# Nanobody substitutions against a DUF2200 domain-containing protein

The surface covered by this nanobody was mostly helical, with adjoining loops, and mixed hydrophobic side chains with charged ones. It belonged to a DUF2200 domain-containing protein from Sphingobacteriaceae.

Target sequence: MDNTRVYKMSFAGVYPHYIQKAEKKGRTKAEVDEIIYWLTGYDEDALQQHLDDKTNFETFFAQAPQINPNVSKITGVICGYRVEEIEDKLMQKIRYLDKLVDELAKGKTMEKILRK

Starting nanobody: QVQLVESGGGSVQAGGSLRLSCAASGYTISKYSMAWFRQAPGKGDERVAVIGPGGGSTNYADSVKGRFTISQDNAKNTVYLQMNSLKPEDTALYYCASLYGGTTPVIFDNWGQGTQVTVSS

Backbone model:
Amino acid sequence: MDNTRVYKMSFAGVYPHYIQKAEKKGRTKAEVDEIIYWLTGYDEDALQQHLDDKTNFETFFAQAPQINPNVSKITGVICGYRVEEIEDKLMQKIRYLDKLVDELAKGKTMEKILRK
Amino acid sequence: QVQLVESGGGSVQAGGSLRLSCAASGYTISKYSMAWFRQAPGKGDERVAVIGPGGGSTNYADSVKGRFTISQDNAKNTVYLQMNSLKPEDTALYYCASLYGGTTPVIFDNWGQGTQVTVSS
Repeated sequence: MDNTRVYKMSFAGVYPHYIQKAEKKGRTKAEVDEIIYWLTGYDEDALQQHLDDKTNFETFFAQAPQINPNVSKITGVICGYRVEEIEDKLMQKIRYLDKLVDELAKGKTMEKILRK
Repeated sequence: QVQLVESGGGSVQAGGSLRLSCAASGYTISKYSMAWFRQAPGKGDERVAVIGPGGGSTNYADSVKGRFTISQDNAKNTVYLQMNSLKPEDTALYYCASLYGGTTPVIFDNWGQGTQVTVSS
């Protein structure tokens, strides 16, 4: 599996699709943003700056202030494979985001999504 | 071995049409979400069109709505992009992607090498 194209895609090019996925199920942009803040340690200004700069996925995660240590509690299947078993660490972080937004779209509460 | 191979690219004058094909091998596309992306010179990748598993749903970028149509032929294991009313700004490398199942996938897994489309004014 060659993931290099995904790594070079801009986060801003993908971010609207996460918002659309959530909103289709009655959840909000604010909830998606809270997931991103939890996952990466970014705040609102930093996220917006990366969106404005069209930062690619590789750089977006590399510059994250702190990947939340409780990501180890994110388990289960997304897109046909178990997220905890993904070996490529950058791809795993991307699929963490996918998994958490999928949980939001399926109606899970923010308290349960944002592992403590 | 899973492969996606695009074809049908070429040069065409503005206002013209092209149909791109994406032949899949190593798996059956009916259980996958399929998408077309494009990369114009000096620009980032843009998701142009998505078709859901079994052909049940489609989604288009605003820049191509009404002009482009994604479709699939499960018997030929092939996804198509019909491009009508082409504009010079549609010039790009077009490539297809797939993702298993994916009830609303955002990041795709398998990628083709692409086929060049050039639209002259």

Residues are numbered sequentially along each chain, not by an antibody scheme. All structures and binding effects described here were computed, and none was measured.

The nanobody initially engaged the target through its third hypervariable loop, CDR3, and through its framework. In the framework, Phe37 and Asp45 lay against target Met9, Arg47 hydrogen-bonded to target His17, Tyr95 met target Arg5, and Trp111 covered target Arg5, Val6 and Met9. Each candidate carried one substitution in the nanobody and was compared with the incumbent, the best design up to that point.

## Candidate 1: D109F

D109F was disfavored by the calculation. In CDR3, Asp109 had formed a salt bridge with target Arg95 and had both hydrogen-bonded to and rested against target Tyr81. Phenylalanine could supply neither polar interaction, which probably explained the decline, although no reliable pose emerged to show it.

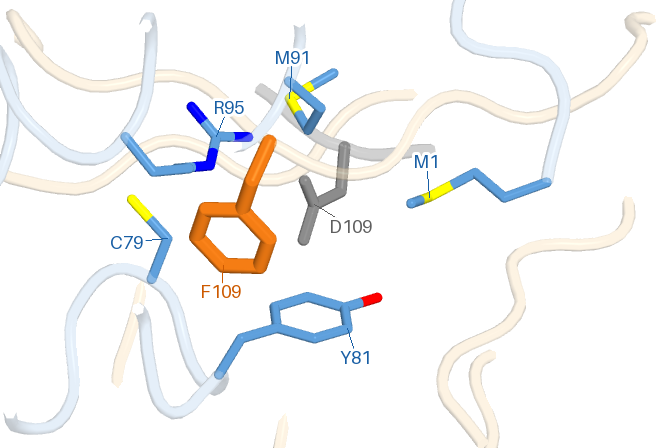
D109F near target Tyr81 and Arg95, with the old side chain in gray, the new one in orange and target residues in blue. Only one of the repeated predictions is pictured each time, with dashes for its possible hydrogen bonds; the text follows the consensus of the predictions, so the two can differ.

## Candidate 2: T104D

With T104D, predicted binding was stronger. Thr104 in CDR3 had simply leaned on target Lys21. Aspartate kept that contact, added a backbone hydrogen bond to the same lysine and formed a salt bridge with target Lys24, while nanobody Val106 lost touch with target Val14. Fuller engagement of the lysine pair plausibly accounted for the gain, though the share due to charge was unclear. This candidate became the incumbent.

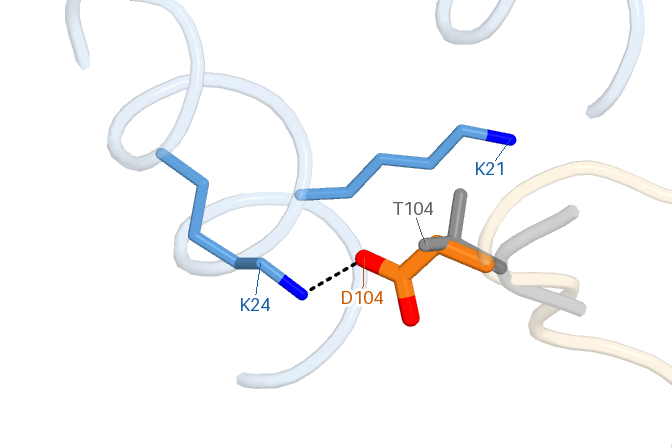
T104D beside target Lys21 and Lys24.

## Candidate 3: K31N

K31N scored about level with the incumbent and was not kept. Neither lysine nor asparagine at this CDR1 position made steady contact with the target. Elsewhere, a salt bridge that the incumbent had between framework Asp45 and target Arg5 disappeared without evident cost.

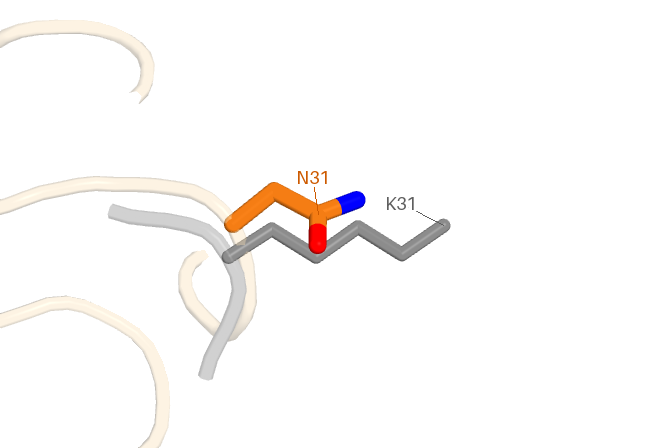
K31N, with no target residue close enough to be drawn.

## Candidate 4: T103D

T103D left predicted binding essentially unchanged. The backbone of CDR3 Thr103 had hydrogen-bonded to target Lys21, and aspartate preserved this bond while adding a salt bridge to target Lys25. The new ion pair may have done little more than repay the cost of drawing charged groups out of water. Threonine stayed.

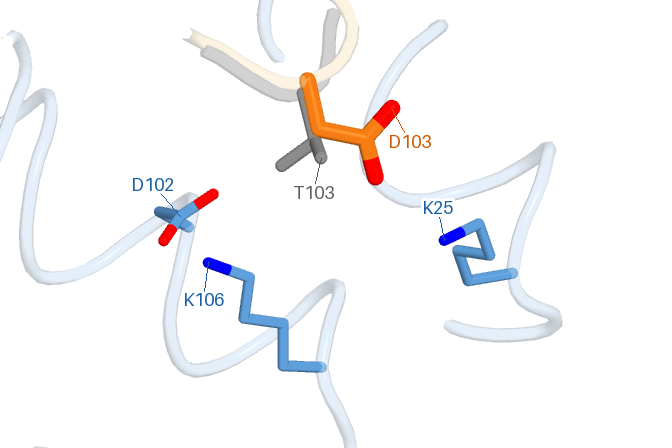
T103D near target Lys25, Asp102 and Lys106.

## Candidate 5: S30N

The calculation had no clear preference for S30N, and the incumbent stood. Like its CDR1 neighbor, position 30 had no lasting target contact before or after substitution. The bridge from nanobody Asp45 to target Arg5 again vanished, suggesting that little depended on it.

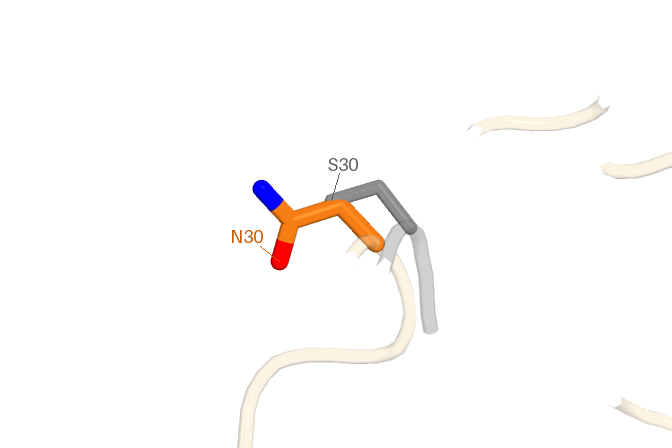
S30N, with no target residue within drawing range.

## Candidate 6: V106S

V106S was expected to be a much weaker binder. Val106 in CDR3 had nestled against the rings of target His17 and Tyr18. Serine, smaller and polar, presumably could not replace that nonpolar surface, and the complex could not be modelled with confidence.

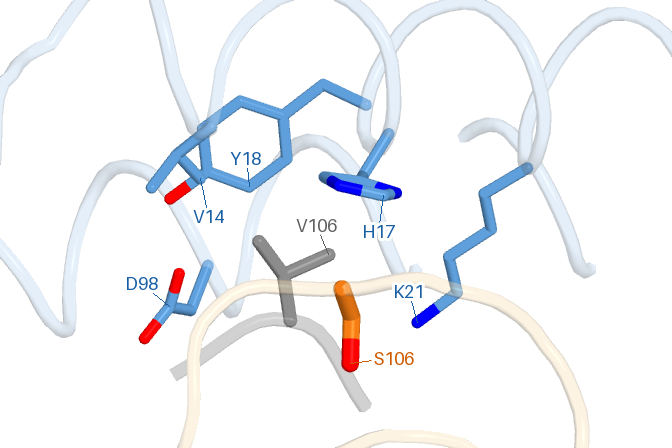
V106S among target Val14, His17, Tyr18 and Lys21.

## Candidate 7: I107H

I107H scored far below the incumbent. Ile107 in CDR3 had occupied a pocket formed by target Val6, Val14, Phe57, Ile94, Arg95 and Asp98, with its backbone hydrogen-bonded to Arg95. A flat, polar imidazole was probably a poor match for this largely hydrophobic space, and no dependable pose was found.

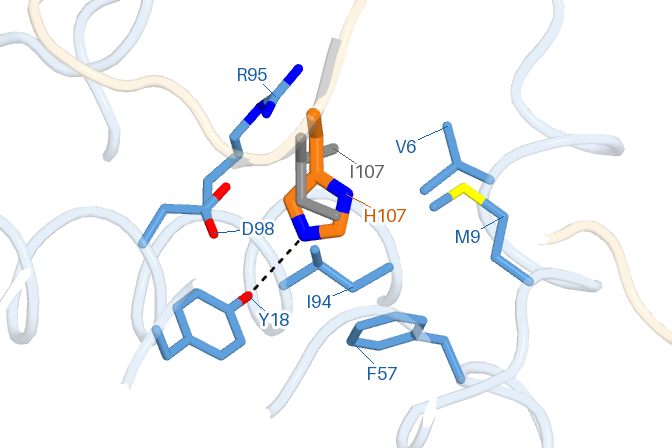
I107H among target Val6, Phe57, Ile94, Arg95 and Asp98.

## Candidate 8: F108I

The calculation strongly disfavored F108I, which yielded no convincing complex. Phe108 in CDR3 had only grazed target Val6 and Arg95, so its target contacts did not explain the loss. The ring may instead have supported the shape of the loop.

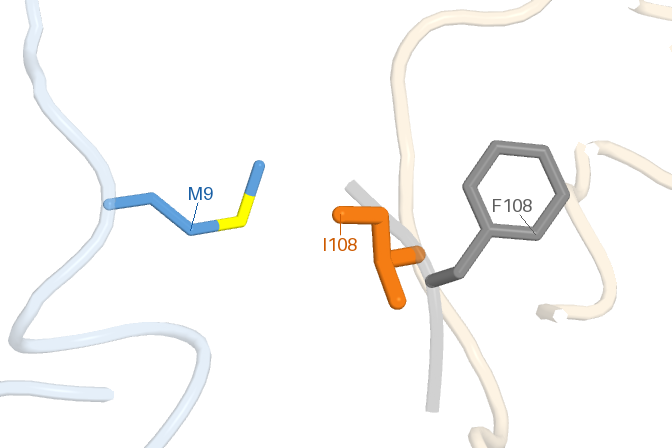
F108I near target Met9.

## Candidate 9: V106N

Predicted binding was far weaker with V106N, and the pose was uncertain. Asparagine offered more bulk than serine, but still put a polar group where valine had met target His17 and Tyr18. Together, the two variants suggested a need for nonpolar packing at this position.

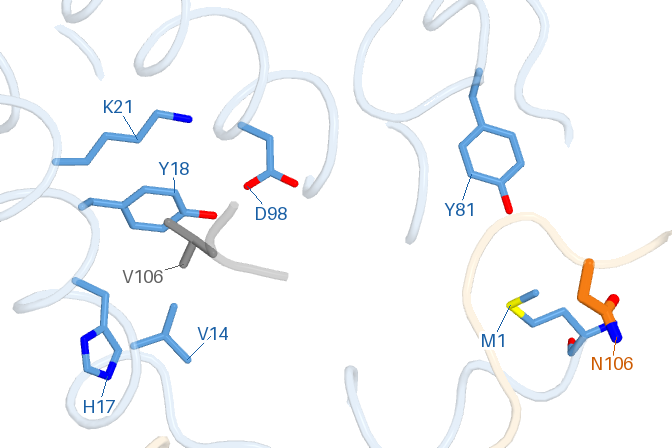
V106N laid onto the incumbent's pose, near target Val14, His17, Tyr18 and Lys21.

## Candidate 10: I107E

I107E was expected to bind much more weakly. In the incumbent's arrangement, glutamate would have brought a charge into the pocket lined by target Val6, Phe57 and Ile94, and close to the like-charged Asp98. Nearby target Arg95 apparently could not compensate, though the model was too uncertain to give details.

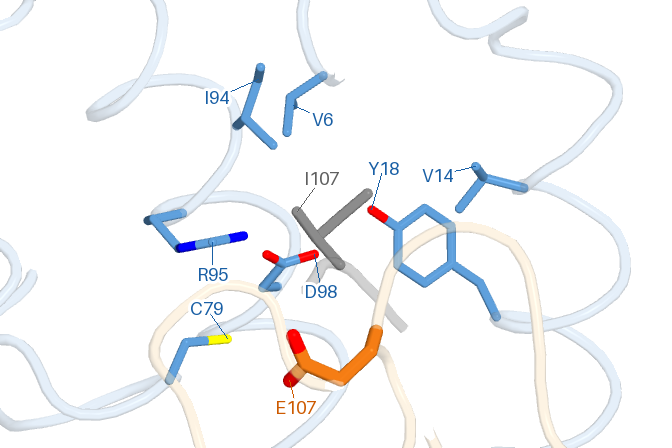
I107E among target Val6, Val14, Ile94, Arg95 and Asp98.

## Candidate 11: D109N

D109N scored below the incumbent and gave no trustworthy pose. Asparagine retained roughly the size of aspartate and could in principle still hydrogen-bond to target Tyr81, but it could not form the salt bridge with target Arg95. Since phenylalanine had also been disfavored, the negative charge seemed to be what mattered.

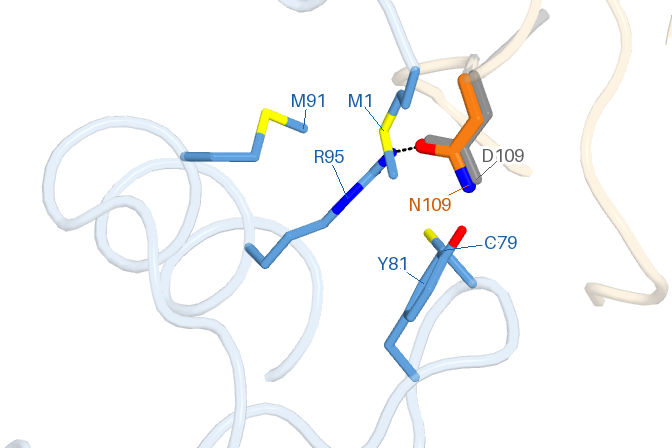
D109N near target Tyr81, Met91 and Arg95.

## Candidate 12: I107A

I107A was heavily disfavored by the calculation, with no well-defined binding mode. Alanine introduced neither polarity nor charge, but its methyl group could hardly span the space that isoleucine had filled between target Val6, Phe57 and Ile94. The pocket therefore appeared to require volume as well as nonpolar character.

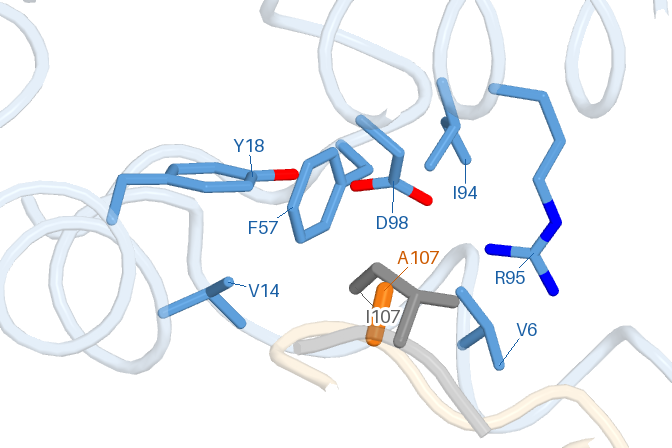
I107A among target Val6, Val14, Phe57 and Ile94.

## Candidate 13: F108H

For F108H, predicted binding was much weaker and the pose unresolved. Histidine kept an aromatic ring, though a smaller and more polar one. The faint contacts of Phe108 with target Val6 and Arg95 again offered little explanation. Isoleucine had been nonpolar and histidine aromatic, so the loop may have needed both properties together.

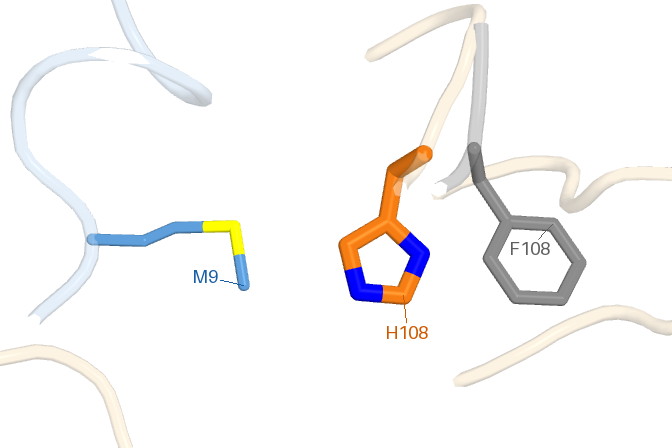
F108H near target Met9.

## Candidate 14: I107P

I107P scored well below the incumbent, by a large margin, and could not be placed reliably on the target. Proline would have shortened the reach toward target Phe57 and Ile94, restricted the backbone and removed its amide hydrogen. Any of these might have disturbed the pocket contacts or the backbone hydrogen bond to target Arg95.

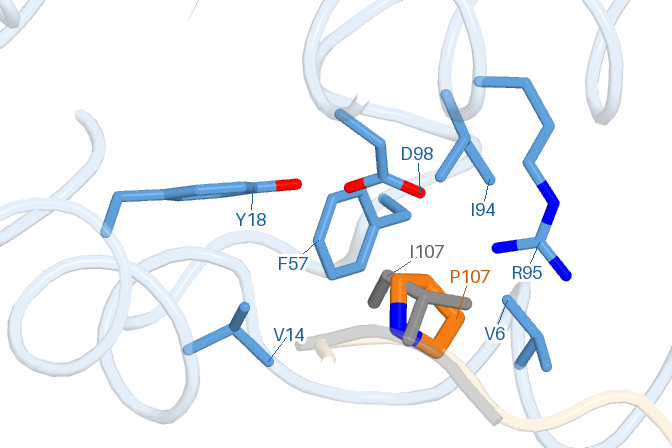
I107P among target Val6, Phe57, Ile94 and Arg95.

## Candidate 15: L99V

L99V was expected to be a much stronger binder. At the base of CDR3, valine rested against target Cys79 just as leucine had. Elsewhere, framework Tyr95 gained a hydrogen bond to target Arg5, and nanobody Ile107 lost contact with target Val14. These modest changes did not fully explain the gain, but the shorter, beta-branched side chain may have let the loop and framework seat better. This candidate became the incumbent, carrying T104D forward.

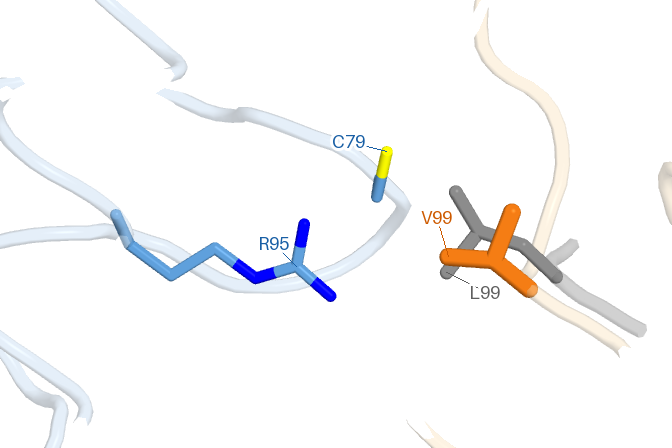
L99V near target Cys79 and Arg95.

## Candidate 16: F108I

F108I, now made in the Val99 background, scored far below the incumbent and again lacked a credible pose. Here Phe108 had brushed only target Val6. The repeated result strengthened the inference that its role was structural.

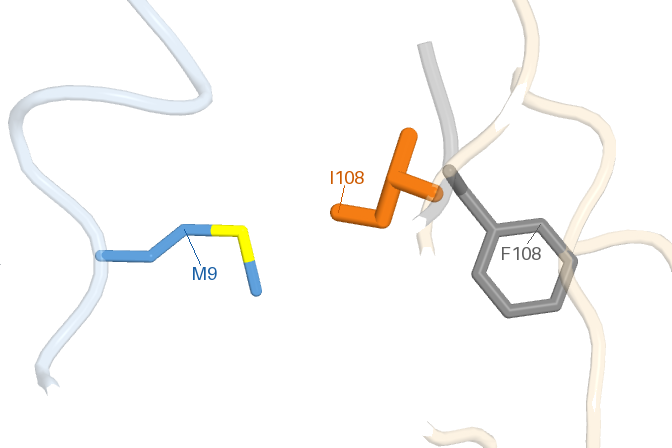
F108I in the Val99 background, near target Met9.

## Candidate 17: D104H

Predicted binding was about the same with D104H, so aspartate stayed. Histidine kept the packing and backbone hydrogen bond to target Lys21, and lay against target Lys24 in place of the salt bridge. Nanobody Thr103 lost its own backbone bond to Lys21. A negative charge at position 104 thus appeared dispensable.

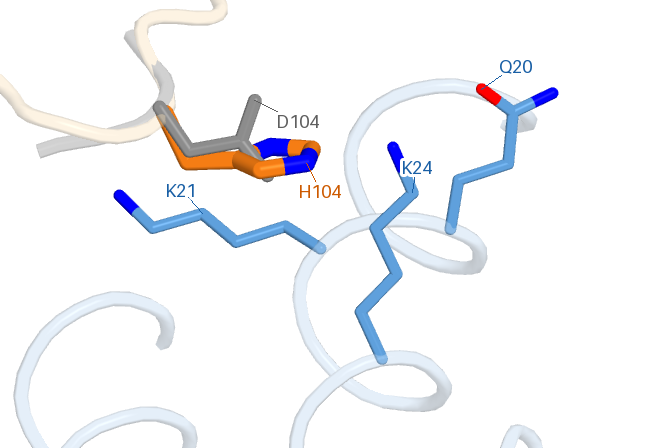
D104H beside target Gln20, Lys21 and Lys24.

## Candidate 18: D104M

D104M scored on a par with the incumbent and was not adopted. Methionine gave up the salt bridge but stretched along target Gln20, Lys21 and Lys24, retaining the backbone bond to Lys21. Lysine offers a hydrocarbon stem as well as a charged tip, which may explain why such different side chains served equally well.

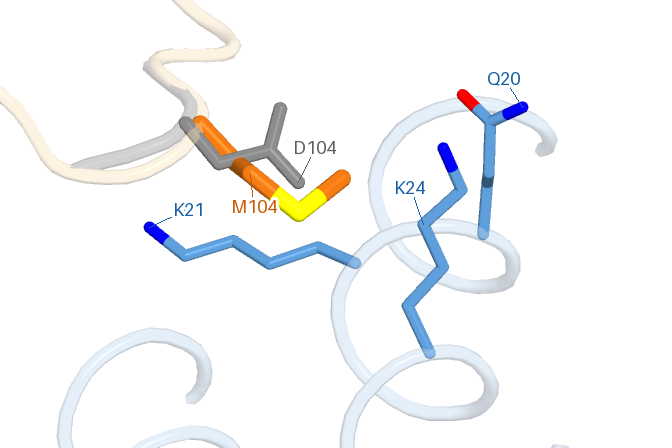
D104M beside target Gln20, Lys21 and Lys24.

## Candidate 19: Y100F

Y100F was neither favored nor disfavored by the calculation. Tyr100 in CDR3 had lain against target Cys79 and Gly80, and phenylalanine did the same, implying that the hydroxyl contributed little. The incumbent was retained.

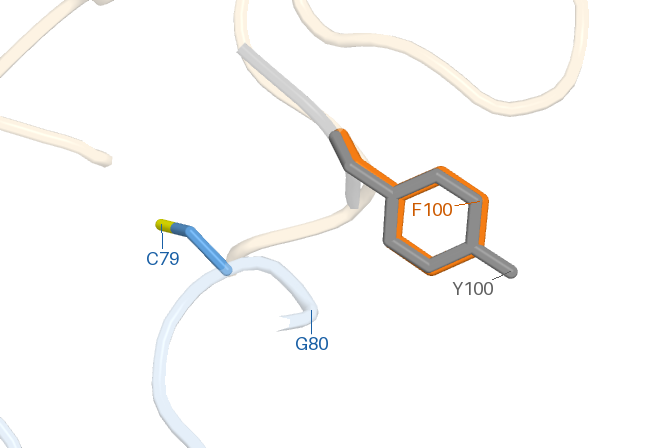
Y100F against target Cys79 and Gly80.

## The final design and the target's preferences

The best design was candidate 15, which differed from the start by L99V+T104D. Its predicted binding was far stronger than that of the starting nanobody, and its interface was modelled with confidence.

Final nanobody: QVQLVESGGGSVQAGGSLRLSCAASGYTISKYSMAWFRQAPGKGDERVAVIGPGGGSTNYADSVKGRFTISQDNAKNTVYLQMNSLKPEDTALYYCASVYGGTDPVIFDNWGQGTQVTVSS

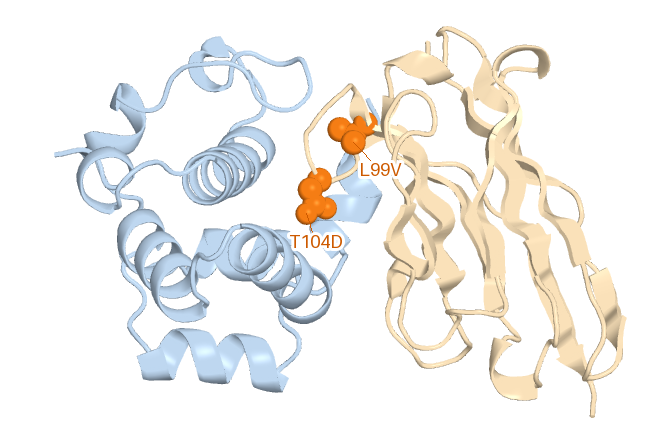
The whole final complex, with the target in pale blue, the nanobody in pale orange and the side chains of L99V+T104D as orange spheres.

The predictions favored a hydrophobic core in CDR3. Nanobody Ile107 finally sat against target Tyr18, Phe57, Ile94, Arg95 and Asp98, with Val106 against target His17 and Tyr18. Beside them, the calculation preferred phenylalanine at 108, probably for loop structure, and the negative charge of Asp109 opposite target Arg95. Against target Cys79, it favored valine over leucine at 99 and accepted either aromatic ring tried at 100. Framework Phe37, Asp45, Arg47, Tyr95 and Trp111 covered target Arg5, Val6, Met9 and His17, but were never varied.

The lysine-rich edge was more permissive. Aspartate, histidine and methionine at 104 scored alike, each reaching target Lys24 and making a backbone bond to Lys21. An extra salt bridge from 103 brought no predicted benefit, nor did asparagine at 30 or 31. The changes to avoid, according to the predictions, were polar residues at 106, small, polar, charged or proline residues at 107, isoleucine or histidine at 108, and loss of the charge at 109.